# Refining an antibody Fv against RlpA, one substitution at a time

The target is the probable endolytic peptidoglycan transglycosylase RlpA from a Marinimicrobia bacterium, and the binder is an antibody Fv made of a VH and a VL chain, each numbered sequentially from its first residue.

Target sequence: MVYKGISSYYGPKFHGKLTANGEIFDMYGVTAAHKEFPFNTVTRVTNENNGKSLIIRINDRGPYVGDRILDCSFGAAKKLGFVSEGTAPVKIEILEWGDGEYMHHD

Starting design: VH: EVKLLESGGGLVQPGGSQKLSCAASGFTFSREWMSWVRQAPGKGLEWIGEIKHDGSKTNYTPSLKDKFIISRDNAKNTLYLQMSKVRSEDTALYYCAREGKLGMDYWGQGTTLTVSS VL: DIVMTQAAFSNPVTLGTSASISCRSSKSRDDEENPTDMYWYLQKPGQSPQLLIYQDSNRYSGVPDRFSSSGSGTDFTLRISRVEAEDVGVYYCAQATISTYTFGGGTKLEIK

Folding the sequences together gives this model.
């Protein structure tokens, strides 16, 4: 399955906060938020402006701004090369659907 | 509905101590970082500091670091601000705020601390 | 320490016209090693502050699209098109690092 849309990334203030699946967010790690993908889905994300790709695990929900499809960690955005632009068009390829496990029950 | 209610303000003598409280409801308090912000009469907002969801870490505005102690009791859904050696410059409205993913998205109405001679 | 600078007052505006509020930070937003975010808050008369803009240019839920933010480096601007009477208040910019928030001094929006 392949999805396309605009990705953004988290700001620094979320570092150390809980993601939707109950993990402590590490802004320097490689994770992302998606509105609907099961938690722990493994994706290949490609920045369509520069062709860079990265394997990213979904551990959070969102983004809820406009038509954005992905909100990745700062570390992921740095590796994908779009920190200064703030956003990038991305292609998301599902490598493995997650099981939806939660680290913190609400 | 998210609600934050500050209390513990009032009149305090210079050099005294005070502890402010913020009662939280309508969300899972133990999952959220919290902030304290103050506003002196006729002045702007001043961020005091924040506390991690489990209470294990605090950060403060550097110039205020030695004056305030932020703590929380997750069993009581309550955030605290301890002040010591208060001065007239500490007269202000004190807000608590929830630090959401998007910023400080919910604020209380504040509690007023007045420091008098 | 980060210092955020705002003029204390905007020029008074006529209802239905546009207003701009400027903010300058002592720390550049464009630091790829130590990233920061910009925020805008509105404090209406007698009310608690409310979040308007987060992460530089994103509108918080329920904020009308006549509010927009732009800027880069150290200079940031909040724009309000078609100013309404309910927009009266003090506008604060803020910058966040991993461990701090810093507010500007606030800019009062006045209606002629």
């Amino acid at each position: 399955m392949v999805y396309k849309g605009i990705s953004s990334y988290y700001g620094p203030k979320f570092h150390g906060k809980l993601t939707a699946n109950g993990e402590i967010f590490d802004m320097y790690g490689v994770t992302a938020a998606h509105k609907e993908f099961p938690f722990n889905t493994v994706t290949r994300v490609t920045n369509e402006n520069n062709g860079k790709s990265l394997i990213i695990r979904i551990n959070d929900r969102g983004p809820y701004v406009g038509d954005r499809i992905l909100d990745c960690s700062f570390g992921a955005a740095k590796k994908l090369g779009f920190v200064s632009e703030g956003t990038a068009p991305v292609k998301i390829e599902i490598l493995e659907w997650g099981d939806g496990e939660y680290m913190h029950h609400d | 509905e998210v609600k934050l209610l500050e209390s513990g303000g009032g009149l305090v003598q210079p050099g005294g101590s005070q502890k402010l409280s913020c009662a939280a409801s309508g969300f899972t308090f133990s999952r959220e970082w919290m902030s304290w912000v103050r506003q002196a009469p006729g002045k702007g907002l001043e961020w005091i500091g924040e506390i991690k969801h489990d209470g294990s870490k605090t950060n403060y505005t550097p110039s205020l670091k030695d004056k305030f102690i932020i703590s929380r009791d997750n069993a009581k859904n309550t955030l605290y601000l301890q002040m010591s050696k208060v001065r007239s410059e500490d007269t202000a409205l004190y807000y608590c705020a929830r630090e959401g993913k998007l910023g400080m998205d919910y604020w209380g109405q504040g509690t007023t601390l007045t420091v008098s001679s | 320490d980060i210092v955020m600078t705002q003029a204390a007052f905007s020029n008074p505006v006529t209802l239905g016209t546009s207003a701009s509020i400027s903010c300058r930070s002592s720390k550049s937003r464009d630091d790829e090693e130590n990233p920061t975010d910009m925020y805008w808050y509105l404090q209406k008369p007698g009310q608690s502050p409310q979040l308007l803009i987060y992460q530089d240019s994103n509108r918080y839920s329920g904020v009308p699209d006549r509010f927009s933010s732009s800027g880069s480096g150290t200079d940031f601007t909040l724009r309000i098109s078609r100013v309404e009477a309910e927009d009266v208040g003090v506008y604060y910019c803020a910058q966040a690092t991993i461990s701090t928030y810093t507010f500007g001094g606030g800019t009062k929006l006045e209606i002629k």

Every structure and every outcome below was computed, by predicting the complex and judging its binding interface; nothing was measured in a laboratory.

## Trial 1: VH Lys101Gln

Lys101 sits in CDR-H3 of the starting design, the first running best. It packed against the target's Tyr10 and Phe14, formed a salt bridge with Asp60 and hydrogen-bonded to the backbone of Arg61. The substitution kept a polar side chain but removed its charge.

The variant is predicted to bind more weakly than the running best, which stayed as it was. Gln101 kept only the packing on Phe14. The likely reason is that a neutral side chain cannot form a salt bridge with Asp60.

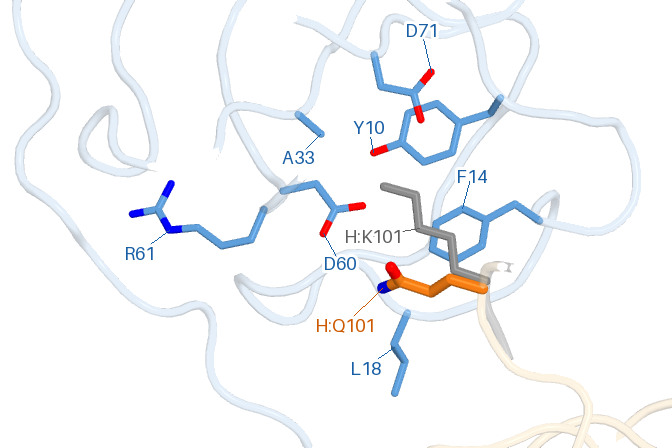
VH Lys101Gln, with the old side chain in gray, the new one in orange and target residues, including Tyr10, Phe14, Asp60 and Arg61, in blue. Each close-up shows one of several predicted models, with close polar atoms joined by dashes; the discussion ignores those that don't recur across predictions.

## Trial 2: VL Tyr54Phe

Tyr54 is a VL framework residue at the edge of the interface, where it made only marginal contact with the target's Val65. Phenylalanine keeps the aromatic ring and drops the hydroxyl.

Predicted affinity was about the same, so the substitution was not carried forward. Phe54 did pack against Val65, a reasonable match of two nonpolar side chains, but the extra contact appears to have added little overall.

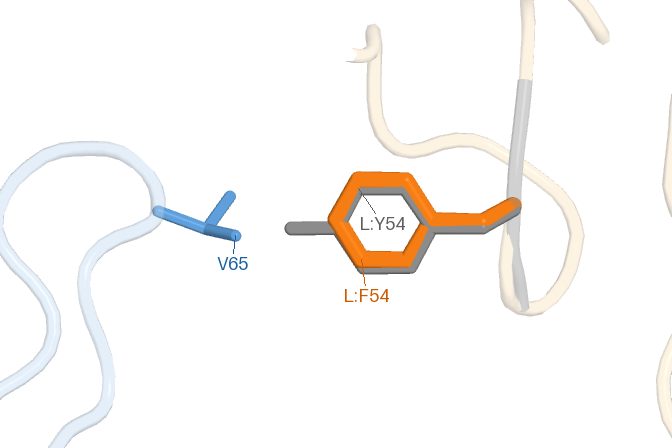
VL Tyr54Phe beside the target's Val65.

## Trial 3: VL Glu32Tyr

Glu32 lies in CDR-L1, where it packed against the target's Val83. The substitution exchanged an acidic side chain for a larger, aromatic one.

This variant is predicted to bind more tightly, and it became the running best. Tyr32 packed on both Val83 and Ser84. A broad aromatic ring probably suits this uncharged spot better than a carboxylate, which had no positive partner there.

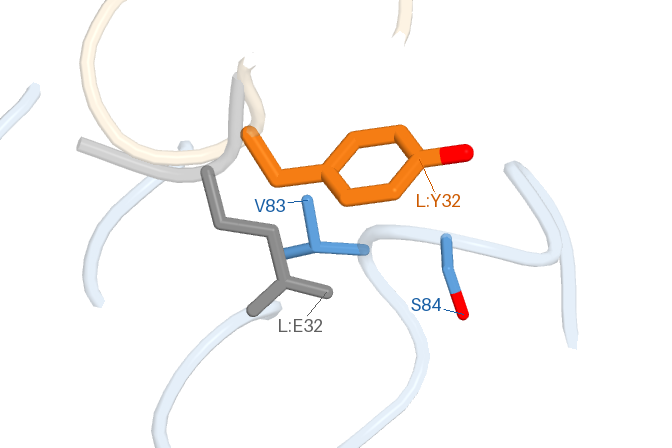
VL Glu32Tyr facing the target's Val83 and Ser84.

## Trial 4: VL Asp56Leu

Asp56 is in CDR-L2 and had no steady contact with the target. Leucine replaced its negative charge with a nonpolar side chain.

The substitution is expected to enhance affinity, and it was carried forward alongside Tyr32. Leu56 made no steady target contact either. Elsewhere, VL Asp37 gained a hydrogen bond to the backbone of the target's Lys13, and VL Ile98 gained packing on Pro12. Any benefit may therefore be indirect, but the contacts do not show how position 56 would bring it about.

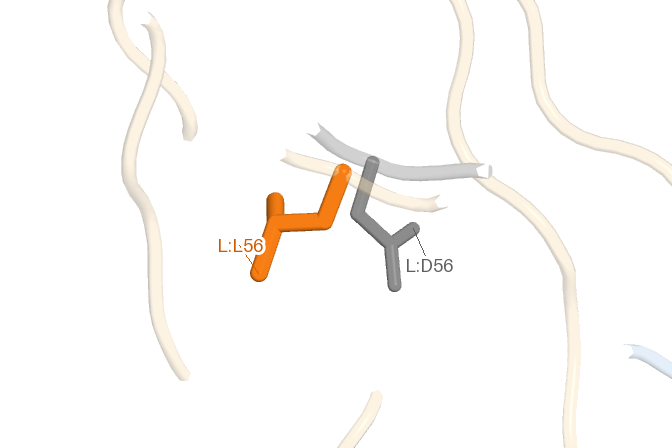
VL Asp56Leu, with no target residue close enough to be drawn.

## Trial 5: VL Asn34Asp

Asn34 belongs to CDR-L1 and had no steady contact with the target. The substitution introduced a negative charge at nearly the same size.

Predicted affinity barely moved, and the running best was kept. Asp34 also lacked a steady target contact, which may be why the new charge made so little difference.

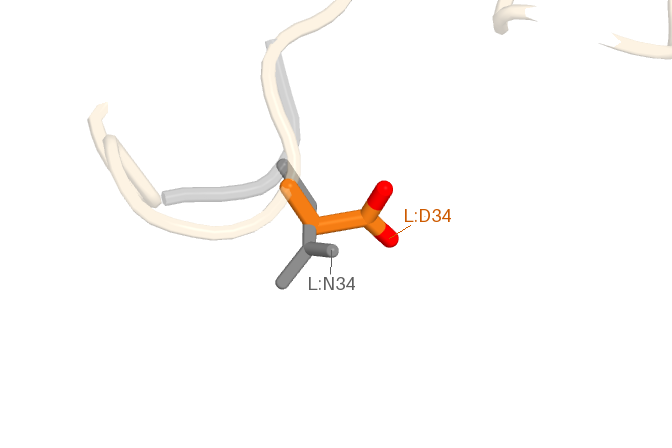
VL Asn34Asp, with no target residue close enough to be drawn.

## Trial 6: VL Asp37Ala

Asp37, another CDR-L1 residue, packed on the target's Gly11 and Pro12 in the running best and hydrogen-bonded to the backbone of Lys13. Alanine cut the side chain down to a single methyl group.

The variant is predicted to bind much more weakly, so Asp37 was retained. Ala37 had only a slight contact with Pro12, and VL Asn58 lost its packing on Val65. Alanine is probably too small to fill the space, and its side chain cannot hydrogen-bond.

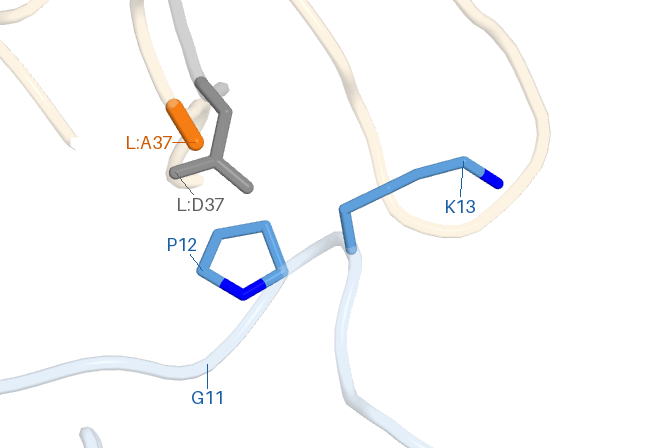
VL Asp37Ala near the target's Gly11, Pro12 and Lys13.

## Trial 7: VH Lys101Glu + VL Ser99Asp

Two substitutions were made together. VH Lys101 still had its packing on the target's Tyr10 and Phe14, its salt bridge with Asp60 and its hydrogen bond to the backbone of Arg61. VL Ser99, in CDR-L3, had slight contact with Lys13. Both new residues are acidic.

The pair is expected to reduce affinity by a large margin, and neither was kept. The model could not place either new side chain with confidence. Reversing the charge opposite Asp60 probably hurt, although the trial cannot separate that effect from any caused by Asp99.

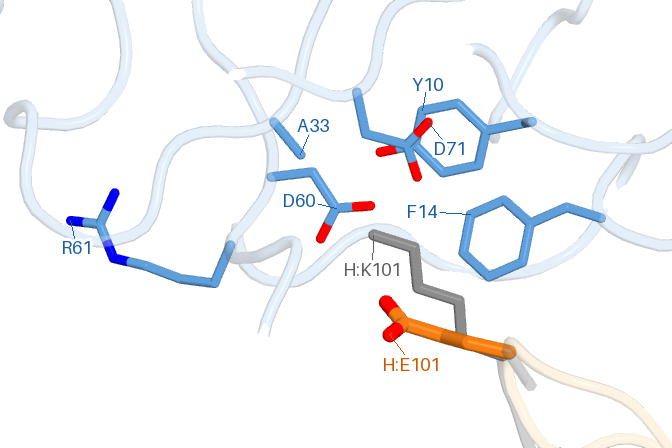
VH Lys101Glu near the target's Tyr10, Phe14, Asp60 and Arg61.

## Trial 8: VH Glu50Tyr

Glu50 sits in CDR-H2, where it formed a salt bridge with the target's Lys13. Tyrosine is bulkier and carries no charge.

The prediction was much weaker binding, and Glu50 stayed. Tyr50 had little contact with Lys13. VH Glu99 picked up a salt bridge with that lysine, and VL Pro35 gained packing on Met27, but VL Asn58 lost its packing on Val65 and VL Ile98 lost a backbone hydrogen bond to Lys13. An aromatic ring is probably a poor replacement for a negative charge opposite a lysine.

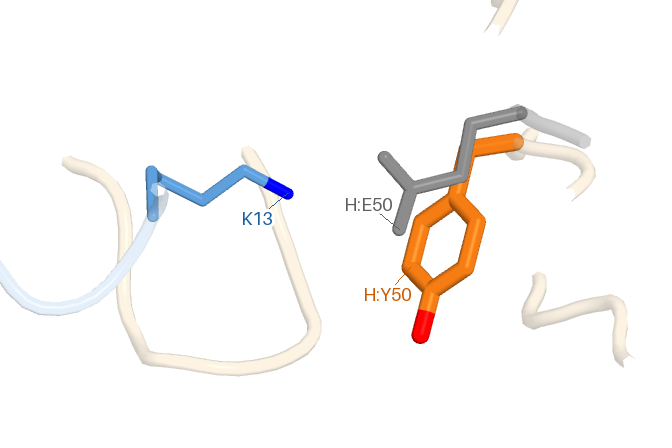
VH Glu50Tyr beside the target's Lys13.

## Trial 9: VL Asp37Ser

This trial returned to Asp37, with its packing on the target's Gly11 and Pro12 and its hydrogen bond to the backbone of Lys13. Serine is smaller and neutral, but unlike alanine it is polar.

Ser37 is predicted to bind more weakly than the running best, which was left unchanged. It touched Gly11 and Pro12 only lightly and lost the hydrogen bond, while VL Pro35 lost its packing on Pro12. Polarity alone seems not to be enough here; the shorter side chain may not reach as well.

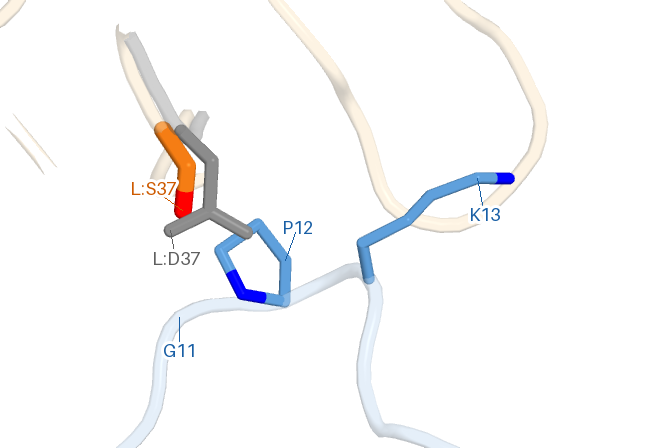
VL Asp37Ser near the target's Gly11, Pro12 and Lys13.

## Trial 10: VL Gln55Glu

Gln55, in CDR-L2, hydrogen-bonded to the backbone of the target's Tyr9. Glutamate is almost the same size but negatively charged.

The substitution is expected to reduce affinity and was dropped. Glu55 hydrogen-bonded to the backbone of Gly11 instead, and VL Pro35 gained packing on Met27. However, the new charge lay close to the target's Asp71, and repulsion between the two acids is a likely cost.

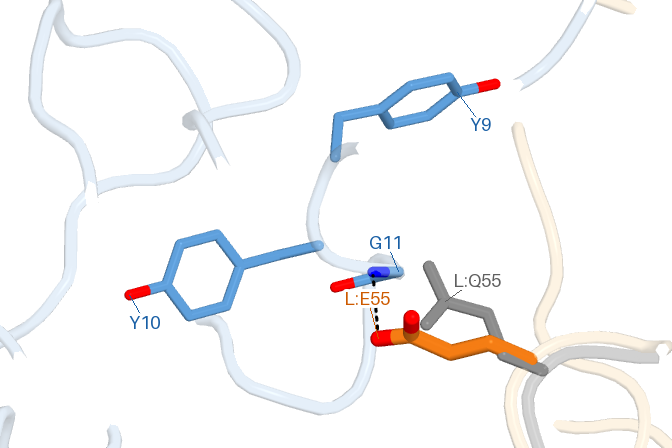
VL Gln55Glu near the target's Tyr9, Tyr10 and Gly11.

## Trial 11: VH Lys101His + VL Asn58Asp

Here VH Lys101, with its contacts to the target's Tyr10, Phe14, Asp60 and Arg61, was replaced together with VL Asn58. The latter, in CDR-L2, packed on Val65 and hydrogen-bonded to Arg68.

Together the two are predicted to bind more weakly, and the running best held. His101 kept only its packing on Phe14. Asp58 formed a salt bridge with Arg68 but no longer packed on Val65, and VL Asp37 lost its hydrogen bond to the backbone of Lys13. Losing the Lys101 salt bridge probably outweighed the new one, though the pair was not tested apart.

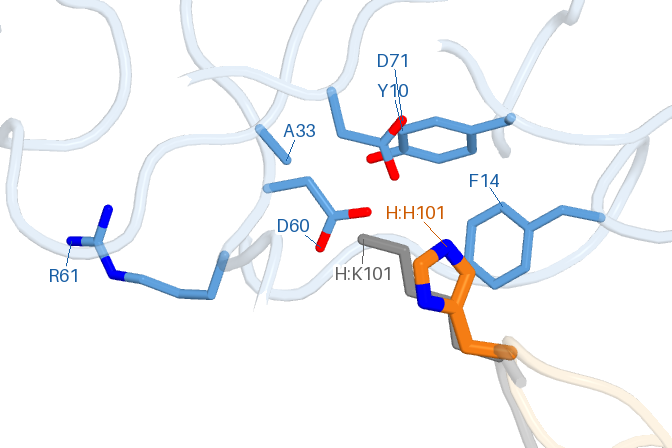
VH Lys101His near the target's Tyr10, Phe14, Asp60 and Arg61.

## Trial 12: VL Arg29Tyr + VL Ser99Thr

Arg29, in CDR-L1, had no steady target contact, and Ser99, in CDR-L3, only brushed the target's Lys13. The first substitution removed a positive charge and added an aromatic ring; the second added a methyl group.

This pair is predicted to bind more tightly, and both substitutions joined the running best. Yet Tyr29 still had no steady target contact and Thr99 still met Lys13 only slightly. The contacts do not explain the gain, nor does the trial show which substitution supplied it.

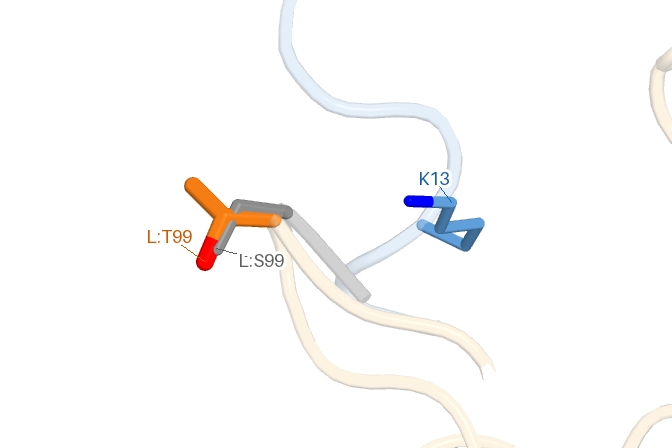
VL Ser99Thr beside the target's Lys13.

## Trial 13: VH Glu99Asn

Glu99 is in CDR-H3 and formed a salt bridge with the target's Lys17. Asparagine is polar but neutral.

Weaker binding was predicted, and Glu99 was kept. Asn99 made only slight contact with Lys13 and Lys17, while VL Thr97 gained a backbone hydrogen bond to Lys13. The loss of the charge pair with Lys17 is the likely reason.

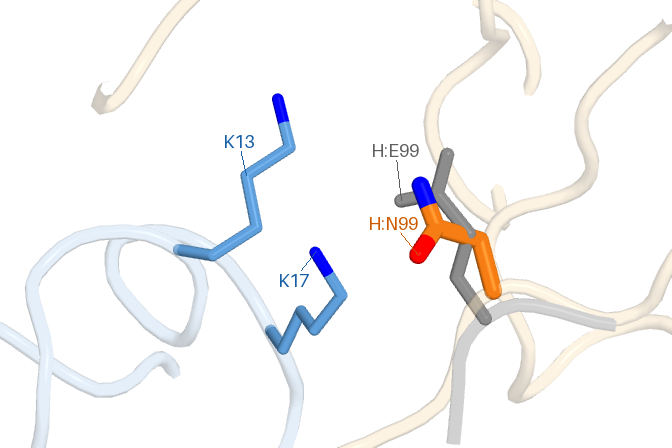
VH Glu99Asn near the target's Lys13 and Lys17.

## Trial 14: VH Glu99Ala + VL Tyr54Phe

Glu99, still paired with the target's Lys17, was changed again, this time together with VL Tyr54, which had slight contact with Val65.

The combination is predicted to bind much more weakly and was not adopted. Ala99 had little contact with Lys17, whereas Phe54 packed on Val65. VL Thr97 gained a backbone hydrogen bond to Lys13, but VH Lys101 and VL Asp37 lost their hydrogen bonds to the backbones of Arg61 and Lys13. Since Tyr54Phe alone had changed little in an earlier background, the loss of Glu99's charge is the likelier cause.

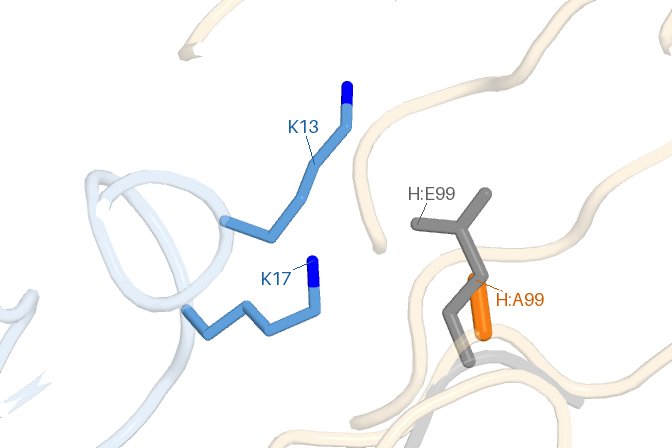
VH Glu99Ala near the target's Lys13 and Lys17.

## Trial 15: VL Tyr32His

Tyr32, gained in trial 3, packed on the target's Val83 and Ser84. Histidine is a smaller aromatic residue.

Predicted affinity was about the same, and Tyr32 remained. His32 packed on the same two residues, which suggests that this spot accepts more than one aromatic ring.

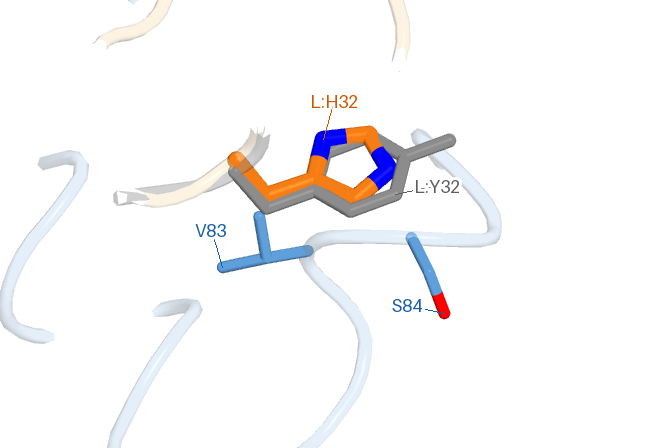
VL Tyr32His facing the target's Val83 and Ser84.

## Trial 16: VL Tyr32Trp + VL Gln55Glu

Tyr32, packed on the target's Val83 and Ser84, was replaced by a larger aromatic residue, while Gln55, hydrogen-bonded to the backbone of Tyr9, again became glutamate.

The pair is predicted to bind more weakly, so neither was carried forward. Trp32 kept the packing on Val83 and Ser84, but Glu55 had only slight contact with Tyr9, Tyr10 and Gly11. Glu55 is the likelier culprit, having also lowered predicted affinity alone, but tryptophan's own effect remains unknown.

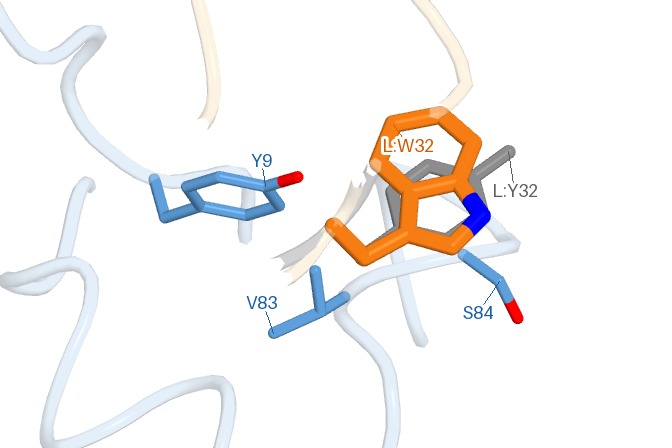
VL Tyr32Trp near the target's Tyr9, Val83 and Ser84.

## The final design

The overall best is the design from trial 12, which carries VL Arg29Tyr, Glu32Tyr, Asp56Leu and Ser99Thr. It is predicted to bind much more tightly than the starting design.

Final design: VH: EVKLLESGGGLVQPGGSQKLSCAASGFTFSREWMSWVRQAPGKGLEWIGEIKHDGSKTNYTPSLKDKFIISRDNAKNTLYLQMSKVRSEDTALYYCAREGKLGMDYWGQGTTLTVSS VL: DIVMTQAAFSNPVTLGTSASISCRSSKSYDDYENPTDMYWYLQKPGQSPQLLIYQLSNRYSGVPDRFSSSGSGTDFTLRISRVEAEDVGVYYCAQATITTYTFGGGTKLEIK

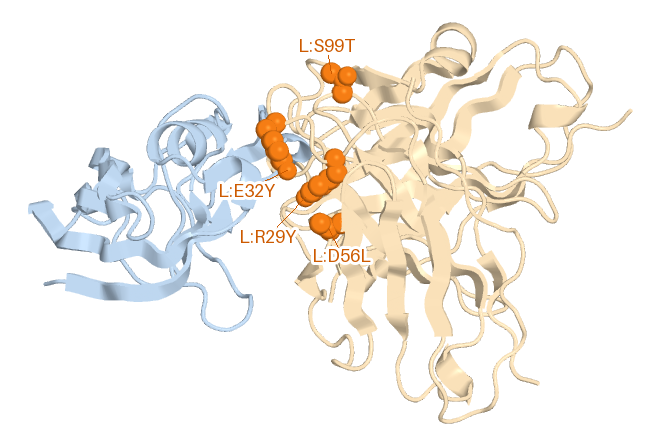
The whole final complex, with the target in pale blue, the binder in pale orange and the side chains that differ from the start as orange spheres.

## What this target wants from a binder

The predictions favor charges matched to the target's own. VH positions 50 and 99 call for acidic side chains facing Lys13 and Lys17: every neutral replacement tried there lowered predicted affinity, though one came with a second substitution. VH position 101 calls for a lysine, which pairs with Asp60 and also packs on Tyr10 and Phe14. Glutamine alone did worse there, as did histidine and glutamate in pairs.

In VL, position 37 favors aspartate, which packs on Gly11 and Pro12 and hydrogen-bonds to the backbone of Lys13; alanine and serine both fell short. Position 55 favors neutral glutamine over glutamate, probably because Asp71 is near. Position 32 favors an aromatic side chain against Val83 and Ser84, with tyrosine and histidine about equal and tryptophan unresolved.

Leucine at VL position 56 is also favored, as is the pairing of Tyr29 with Thr99, but for reasons the contacts do not reveal. What to avoid is clearer: neutralizing the charged residues that pair with the target, shortening Asp37, or placing an acid near Asp71.